The starting design was an antibody Fv, with a heavy chain (HC) and a light chain (LC), that sat against a largely helical face of a DUF309 domain-containing protein from Chloroflexota.

Target: MPPHAVDGIRLFNAGQYWRAHEALEAAWREEPGAVRDLYRGILQAGVVYLHIERGNLPGALKVYHRCRRWLALYPDVCRGVDVAKLRLDLDHAVEEARRLGVNGIGEFDRALFKPVEVR

Starting design: VH: EVQLVQSGAEVKKPGESLKISCKGSGYTFTDYSIGWVRQMPGKGLEWMGDIYPSMSVATYSEKFKVQVTISADKSISTAYLQWSSLKASDTAMYYCARQLEDDDSDAELGFDYWGQGTLVTVSS VL: DIVMTQTPLSLSVTPGQPASISCRSSQSLEDDNGLHTFHWYLQKPGQSPQLLIYKVSNRASGVPDRFSGSGSGTDFTLKISRVEAEDVGVYYCSQRNLQYTTFGQGTKVEIK

Backbone model:
């Protein structure tokens, strides 16, 4: 994995989702091959969590939809990233955010923001 | 080519219901939010709300969220604006517009295509 | 909610002269996520609005280079370097944040 992607995942797993976005965007910009949008999918997953943290449910859902489309392009493990786990964790967090709704999203359990696993 | 075609002008009485439509063509309808914008006679633009058809999520201006319902039918690429009980103060031009998305970020870049408008007249 | 305030509300311009329209937001649009955006629209007489400038300073397709936008934070400006007869109409600023849009009140531009 390129250095910016390693850094981005480390920041993601530290809960620093905007900084993770910046690093993964750099990895996305530098990547010439088909794996390019894996980095875009990962950065958008962090942006979904960021919107949930900020209580912006409509924003989280819009980014989630785009994120799902990118992550769907990749196998369960890609470049060492456990993409299957990422898809499930993201879906679970969004399902809970939708259940809580706009009025309840302030009660969201941040423990549902799981780390990206690299194998 | 992108087009948004709105339903025709309406003349209604207070208390009547109304549903106006906005049909999108020339693009993947479900990929873009559709906003509704009111313009009262001689007045400026007022954003009423949006729908994002892929997730069926509607967002409303506080001013309008109890007054109208925004919906979409993905199977016919159509967004709707609906009143259960019109008031004379609802007399206005209503536009639908497509929200342009930024390819390089998750930002939305404003309304790049607009419908022709639907004039709604509510008078007793 | 973010309020967008335009000045002036009305502008009468001699053809060929410059024009400038200001828009102020009630909150800074310099969001650390880059997700707040600022735009300008023109509504010509009898027409639907049209996107003029997006993301502060980018001209929409087909918009002449006499139009330019600038600004940051809470203060934004639209400039027309040489006003032409076809530029008459009402100019609206707006902000967007994935959830809400708000418009300014509009600035009516007329030819003297």
């Amino acid at each position: 994995m390129p250095p910016h992607a390693v850094d981005g995942i480390r920041l993601f797993n530290a809960g620093q989702y905007w900084r993770a976005h910046e690093a993964l965007e750099a990895a996305w910009r530098e990547e010439p091959g088909a794996v390019r949008d894996l980095y875009r999918g990962i950065l958008q997953a962090g942006v979904v969590y960021l919107h949930i943290e900020r209580g912006n449910l409509p924003g989280a859902l819009k980014v989630y939809h785009r994120c799902r489309r990118w992550l769907a392009l990749y196998p369960d493990v890609c470049r060492g990233v456990d993409v299957a786990k990422l898809r499930l964790d993201l879906d679970h967090a969004v399902e809970e955010a939708r259940r809580l709704g706009v009025n309840g999203i302030g009660e969201f359990d941040r423990a549902l923001f799981k780390p990206v696993e690299v194998r | 080519e992108v087009q948004l075609v709105q339903s025709g002008a309406e003349v209604k009485k207070p208390g009547e219901s109304l549903k106006i439509s906005c049909k999108g063509s020339g693009y993947t309808f479900t990929d873009y939010s559709i906003g509704w914008v009111r313009q009262m006679p001689g007045k400026g633009l007022e954003w009423m709300g949006d729908i994002y058809p892929s997730m069926s999520v509607a967002t409303y201006s506080e001013k309008f969220k109890v007054q109208v319902t925004i919906s979409a039918d993905k199977s016919i690429s159509t967004a709707y604006l609906q009143w259960s009980s019109l008031k004379a103060s609802d007399t206005a031009m209503y536009y639908c517009a497509r929200q342009l998305e930024d390819d390089d970020s998750d930002a939305e870049l404003g309304f790049d295509y607009w419908g022709q408008g639907t004039l709604v007249t509510v008078s007793s | 909610d973010i309020v967008m305030t335009q000045t002036p509300l009305s502008l009468s311009v001699t053809p060929g002269q410059p024009a400038s329209i200001s828009c102020r937001s009630s909150q800074s649009l310099e969001d650390d996520n880059g997700l707040h955006t600022f735009h300008w629209y023109l509504q010509k007489p009898g027409q639907s609005p049209q996107l003029l400038i997006y993301k502060v300073s980018n001209r929409a397709s087909g918009v002449p280079d006499r139009f330019s936008g600038s600004g940051s934070g809470t203060d934004f400006t639209l400039k027309i370097s040489r006003v032409e007869a076809e530029d008459v109409g009402v100019y609206y600023c707006s902000q967007r944040n994935l959830q809400y849009t708000t418009f300014g009140q509009g600035t009516k531009v007329e030819i003297k």

All structures and changes in binding were computed, not measured in the lab. Numbering is sequential along each chain; binder residues carry HC or LC, and residues without either prefix belong to the target.

The binder met the target's basic side chains with acidic ones. Salt bridges joined HC Asp31 to Arg69, HC Glu101 and HC Asp106 to Arg66, HC Glu108 to Lys62, and LC Asp31 and LC Asp32 to Arg54. CDR-H2 covered the helical stretch from Pro58 to His65, with HC Tyr52 lying against Lys62 and His65. LC Asn33 rested on Trp18, and LC Leu98 on His51.

The first mutant, HC D31W + HC S54H, reduced predicted binding. HC Asp31 had paired with Arg69, and HC Ser54 had made a hydrogen bond to His65. The mutant could not be placed reliably on the target, so its contacts were unknown. Removing a complementary charge or adding bulk may have been responsible.

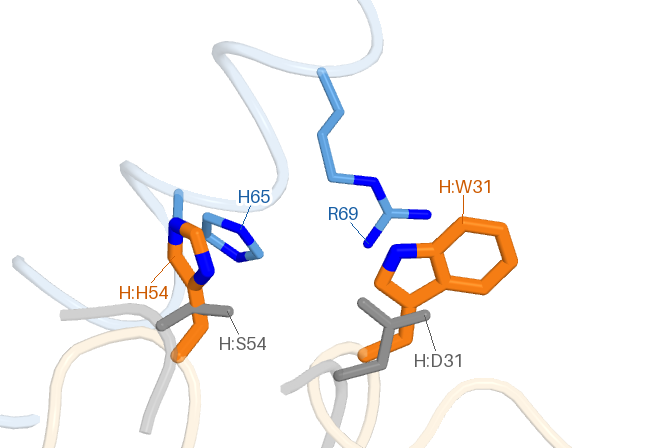
HC D31W + HC S54H with target His65 and Arg69, showing old side chains in gray, new ones in orange and target residues in blue. Only one of the repeated predictions is pictured each time, with dashes for its possible hydrogen bonds; some don't hold up in repeat predictions, and the text doesn't count them.

With HC E101Y + LC Q99L, also made from the starting design, predicted binding was reduced. Tyrosine could not supply the charge that HC Glu101 had offered to Arg66, while LC Gln99 had only grazed Asn56 and Pro58. The missing salt bridge was a reasonable suspect, but the mutant's pose was too uncertain to confirm it.

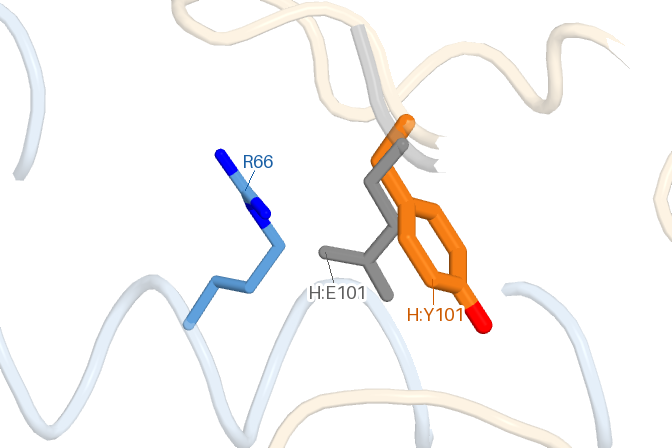
HC E101Y near target Arg66, with the mutant laid onto the earlier design's pose.

HC D106P, in CDR-H3, improved predicted binding over the start. The aspartate had formed a salt bridge with Arg66 and a hydrogen bond with Gln44, but it also lay against nonpolar Val63. Proline stayed in contact with Gln44 and Val63, added Val47, and held Arg66 through a backbone hydrogen bond. HC Glu101 also settled against Arg66. Taking a carboxylate out of water is costly, so a nonpolar ring probably suited these valines better. This mutant became the best design so far.

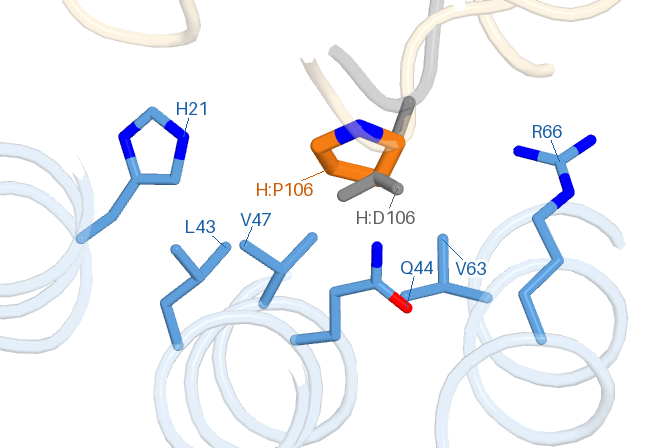
HC D106P among target His21, Leu43, Gln44, Val47, Val63 and Arg66.

Adding HC S54E + HC M55E in CDR-H2 greatly improved predicted binding. HC Met55 had lain against Leu61, Tyr64 and His65, with a backbone hydrogen bond to Arg98. HC Glu55 kept the Leu61 contact, hydrogen-bonded to His65 and formed a salt bridge with Arg98. HC Glu54 still touched His65, though without the serine's hydrogen bond. Elsewhere, HC Thr59 met Pro58, and HC Glu108 exchanged its Lys62 salt bridge for a hydrogen bond to Asn56. Glutamate can lay its methylene groups on a nonpolar neighbour while its tip reaches a charge, which plausibly explained the gain, although the two edits were not tested apart. Both were carried forward.

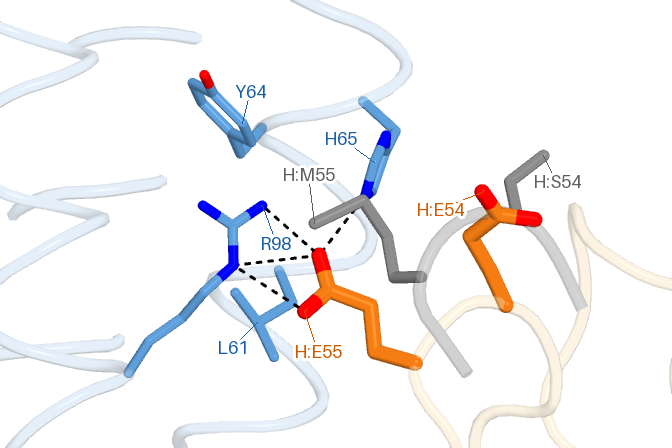
HC S54E + HC M55E with target Leu61, Tyr64, His65 and Arg98.

HC Y52Q + HC E55L left predicted binding greatly reduced relative to the best design so far. The ring of HC Tyr52 had spanned Leu61, Lys62 and His65, whereas glutamine reached only Lys62. HC Leu55 touched Leu61 and His65 but could form neither the hydrogen bond to His65 nor the salt bridge to Arg98. Broad packing and polar pairing disappeared together, and either loss could have mattered.

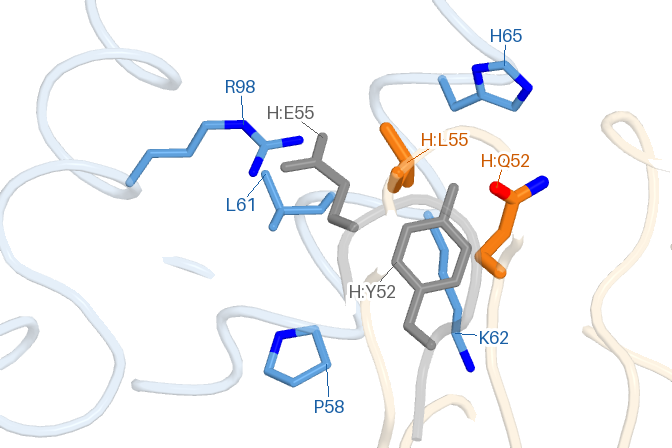
HC Y52Q + HC E55L with target Pro58, Leu61, Lys62, His65 and Arg98.

The next mutant, HC P106L + LC E30D, improved predicted binding. In the design carrying the CDR-H2 glutamates, HC Pro106 had shifted to lie against Trp18, His21, Val47 and Leu50, with a backbone hydrogen bond to His51. Leucine instead fitted among His51, Gly59, Lys62 and Val63. HC Ser105 took over both the Trp18 contact and the backbone bond to His51, and LC Asn33 gained a hydrogen bond to Arg54. Glycine leaves room on a helix surface, and leucine may have filled that room at Gly59. LC position 30 made no lasting target contact with either side chain, so the leucine was the likelier cause, though this was not isolated. The mutant, with both edits, became the best design so far.

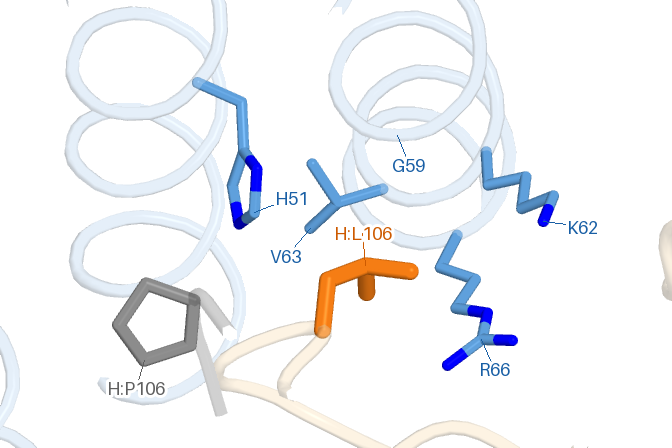
HC P106L with target His51, Gly59, Lys62, Val63 and Arg66, with the old binder laid onto the new pose.

When HC E55Q + HC S105T was made on that design, predicted binding was sharply reduced. HC Gln55 still lay on Leu61, but offered Arg98 a hydrogen bond in place of a salt bridge and no longer bonded to His65. HC Glu54 also lost touch with His65. HC Thr105 kept the serine's contacts and added His21. Glutamine has nearly the shape of glutamate without its charge, so the contacts suggested that the charge at HC position 55 mattered.

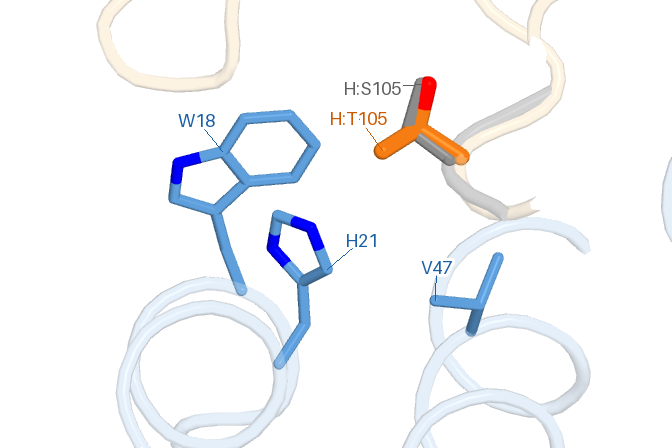
HC S105T beside target Trp18, His21 and Val47.

HC D103W + LC N33G reduced predicted binding. HC Asp103 had made a backbone hydrogen bond to Arg66, whereas tryptophan simply leaned on that arginine. LC Asn33 had rested on Trp18 and bonded to Arg54, and glycine, lacking a side chain, scarcely reached either. Each edit gave up a hydrogen bond to an arginine, and the large ring apparently did not compensate.

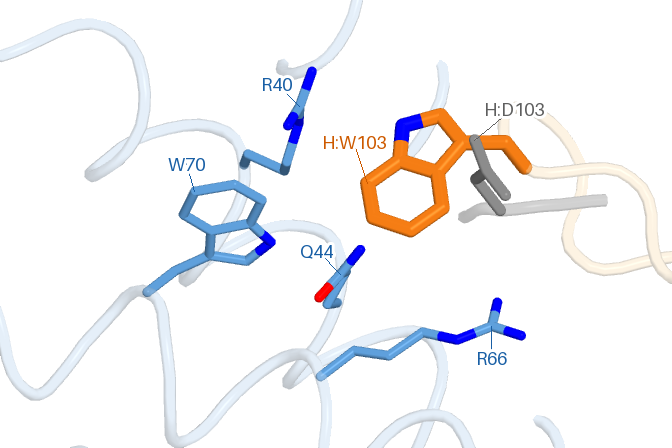
HC D103W with target Arg40, Gln44, Arg66 and Trp70.

The single edit HC E55V greatly reduced predicted binding. Valine made nonpolar contact with Leu61 and His65, but the glutamate's hydrogen bond to His65 and salt bridge to Arg98 were gone. HC Tyr52 also came away from Leu61 and His65, and new contacts between HC Asp31 and Arg66 did not offset the losses. This mutant isolated HC position 55 and implied that hydrophobic contact there was a poor substitute for the carboxylate.

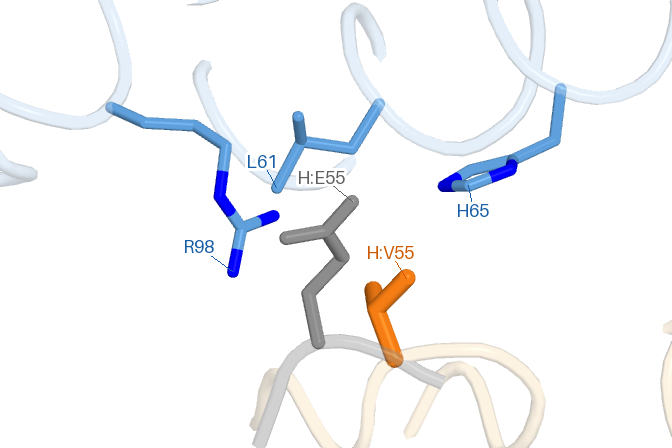
HC E55V with target Leu61, His65 and Arg98.

With HC Y52I alone, predicted binding was strongly reduced. Isoleucine touched Pro58 and Lys62 but missed Leu61 and His65, which the tyrosine had covered. HC Val57 lost its own contact with Pro58. A flat aromatic ring seemed to span this stretch of helix in a way that a shorter, branched side chain could not.

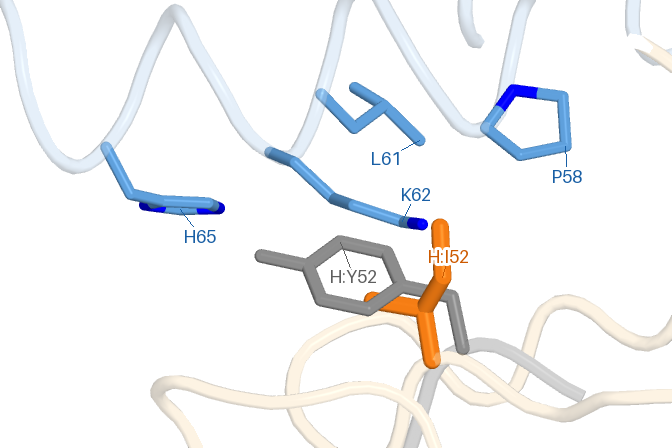
HC Y52I with target Pro58, Leu61, Lys62 and His65.

HC E55D + LC L35K gave reduced predicted binding. HC Asp55 preserved the glutamate's interactions with Leu61, His65 and Arg98, so its contacts revealed no cost of the shorter side chain. LC Leu35 had nestled against Leu50, His51 and Arg54, whereas lysine merely brushed Arg54. That arginine also lost its salt bridge with LC Asp31 and its hydrogen bond with LC Gln99. Putting a positive charge beside Arg54 probably disturbed this patch, although a contribution from the aspartate could not be excluded.

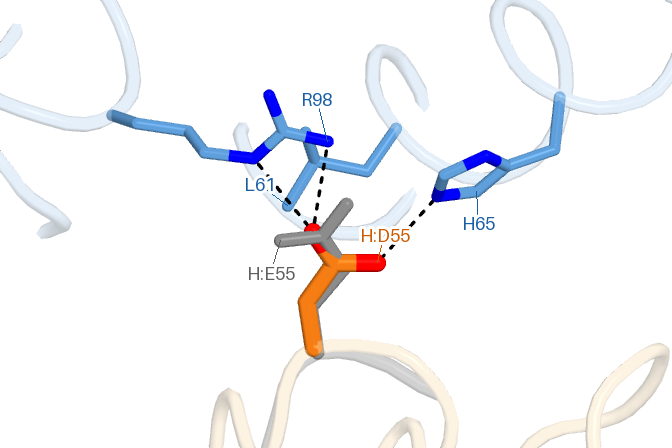
HC E55D with target Leu61, His65 and Arg98.

In the mutant HC L106I + LC Q99P, predicted binding was greatly reduced. Isoleucine left the leucine's place by Gly59, Lys62 and Val63 and lay against His21 and Val47, taking the His51 backbone bond from HC Ser105. Hydrogen bonds from HC Asp103 to Arg66 and from HC Asp104 to Gln44 were lost too. LC Pro99 touched Asn56 but lacked the glutamine's hydrogen bond to the Arg54 backbone. Branching close to the backbone may have rearranged CDR-H3, but the light-chain proline could also have caused the drop.

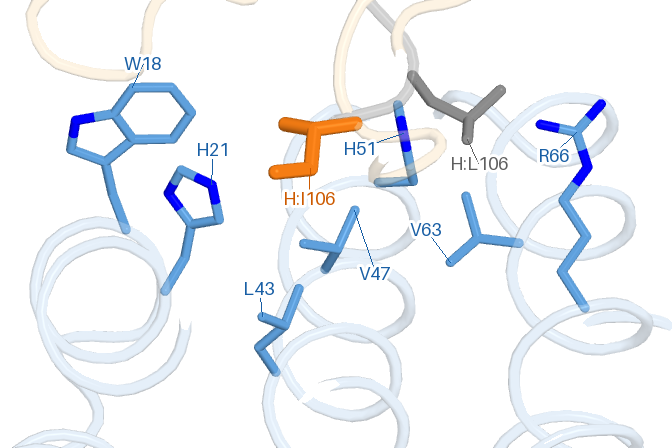
HC L106I among target Trp18, His21, Leu43, Val47, His51, Val63 and Arg66.

HC S105I left predicted binding essentially unchanged. Like serine, isoleucine rested on Trp18 and made a backbone hydrogen bond to His51, and it also reached His21. A bond made through the backbone can survive a change of side chain, which may explain the tolerance. The result also made the threonine a less likely cause of the earlier loss with HC E55Q + HC S105T. The edit was not carried forward.

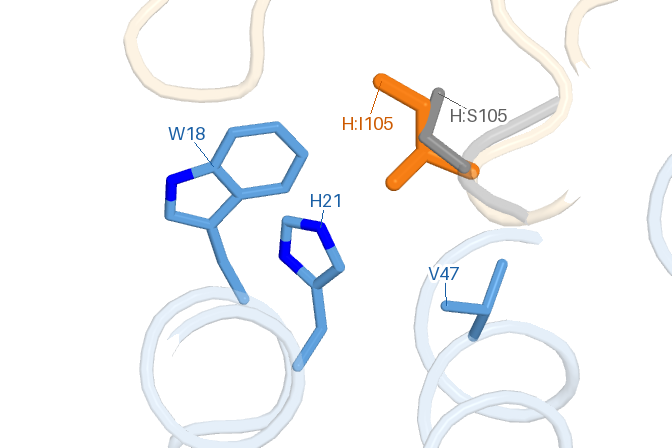
HC S105I beside target Trp18, His21 and Val47.

HC D104V + HC L106E reduced predicted binding. HC Asp104 had sat close to the like-charged Glu25, but it had also paired with Arg40, bonded to Gln44 and touched Leu43. Valine removed the repulsion along with those interactions, instead contacting Glu25 and Trp28 and making a backbone hydrogen bond to His21. HC Glu106 bonded to Gln44 and Arg66 while lying against Val47 and Val63, much like the starting aspartate. Backbone bonds from HC Asp103 to Arg66 and from HC Ser105 to His51 disappeared. The new polar contacts apparently did not repay the losses, and neither edit was kept.

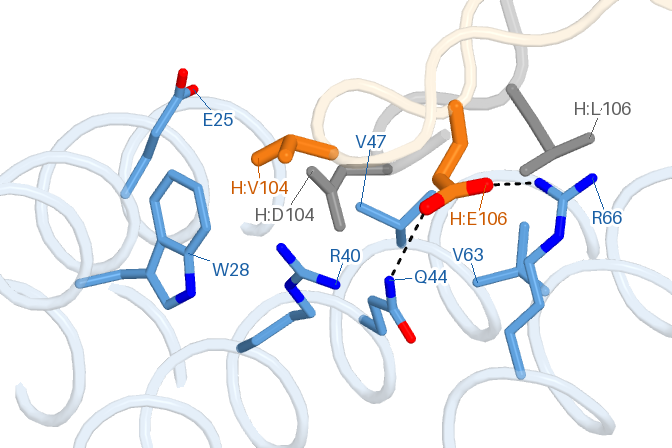
HC D104V + HC L106E with target Glu25, Trp28, Arg40, Gln44, Val47, Val63 and Arg66.

The best design overall differed from the start by HC S54E + HC M55E + HC D106L + LC E30D. Its predicted binding was greatly improved over the starting design, and its interface was modelled with confidence.

Final design: VH: EVQLVQSGAEVKKPGESLKISCKGSGYTFTDYSIGWVRQMPGKGLEWMGDIYPEESVATYSEKFKVQVTISADKSISTAYLQWSSLKASDTAMYYCARQLEDDDSLAELGFDYWGQGTLVTVSS VL: DIVMTQTPLSLSVTPGQPASISCRSSQSLDDDNGLHTFHWYLQKPGQSPQLLIYKVSNRASGVPDRFSGSGSGTDFTLKISRVEAEDVGVYYCSQRNLQYTTFGQGTKVEIK

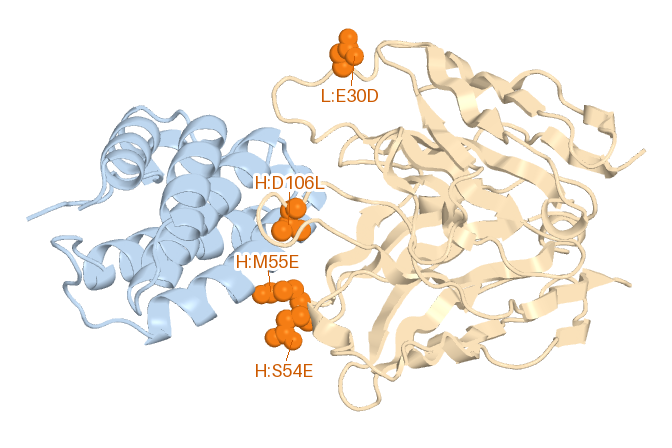
The whole final complex, with the target in pale blue, the binder in pale orange and the side chains that differ from the start as orange spheres.

Taken together, the predictions favored a binder that met this target's arginines with acids and covered the nonpolar helix surface between them with well-fitting side chains. The clearest evidence, from single edits, supported glutamate at HC position 55, reaching His65 and Arg98, and tyrosine at HC position 52, lying across Leu61, Lys62 and His65. At HC position 106, proline was preferred to aspartate, and paired edits pointed to leucine, seated among His51, Gly59, Lys62 and Val63, as the best residue tried. HC Glu54 accompanied the largest gain without a separate test, and HC position 105 accepted serine or isoleucine.

With less certainty, since these residues were only changed in pairs, the predictions favored keeping HC Asp31, HC Glu101, HC Asp103 and HC Asp104 facing Arg69, Arg66 and Arg40, and keeping LC Asn33, LC Leu35 and LC Gln99 around Arg54. They argued against an uncharged residue at HC position 55 and against losing the ring at HC position 52. More tentatively, they disfavored an acid or isoleucine at HC position 106, and a positive charge next to Arg54.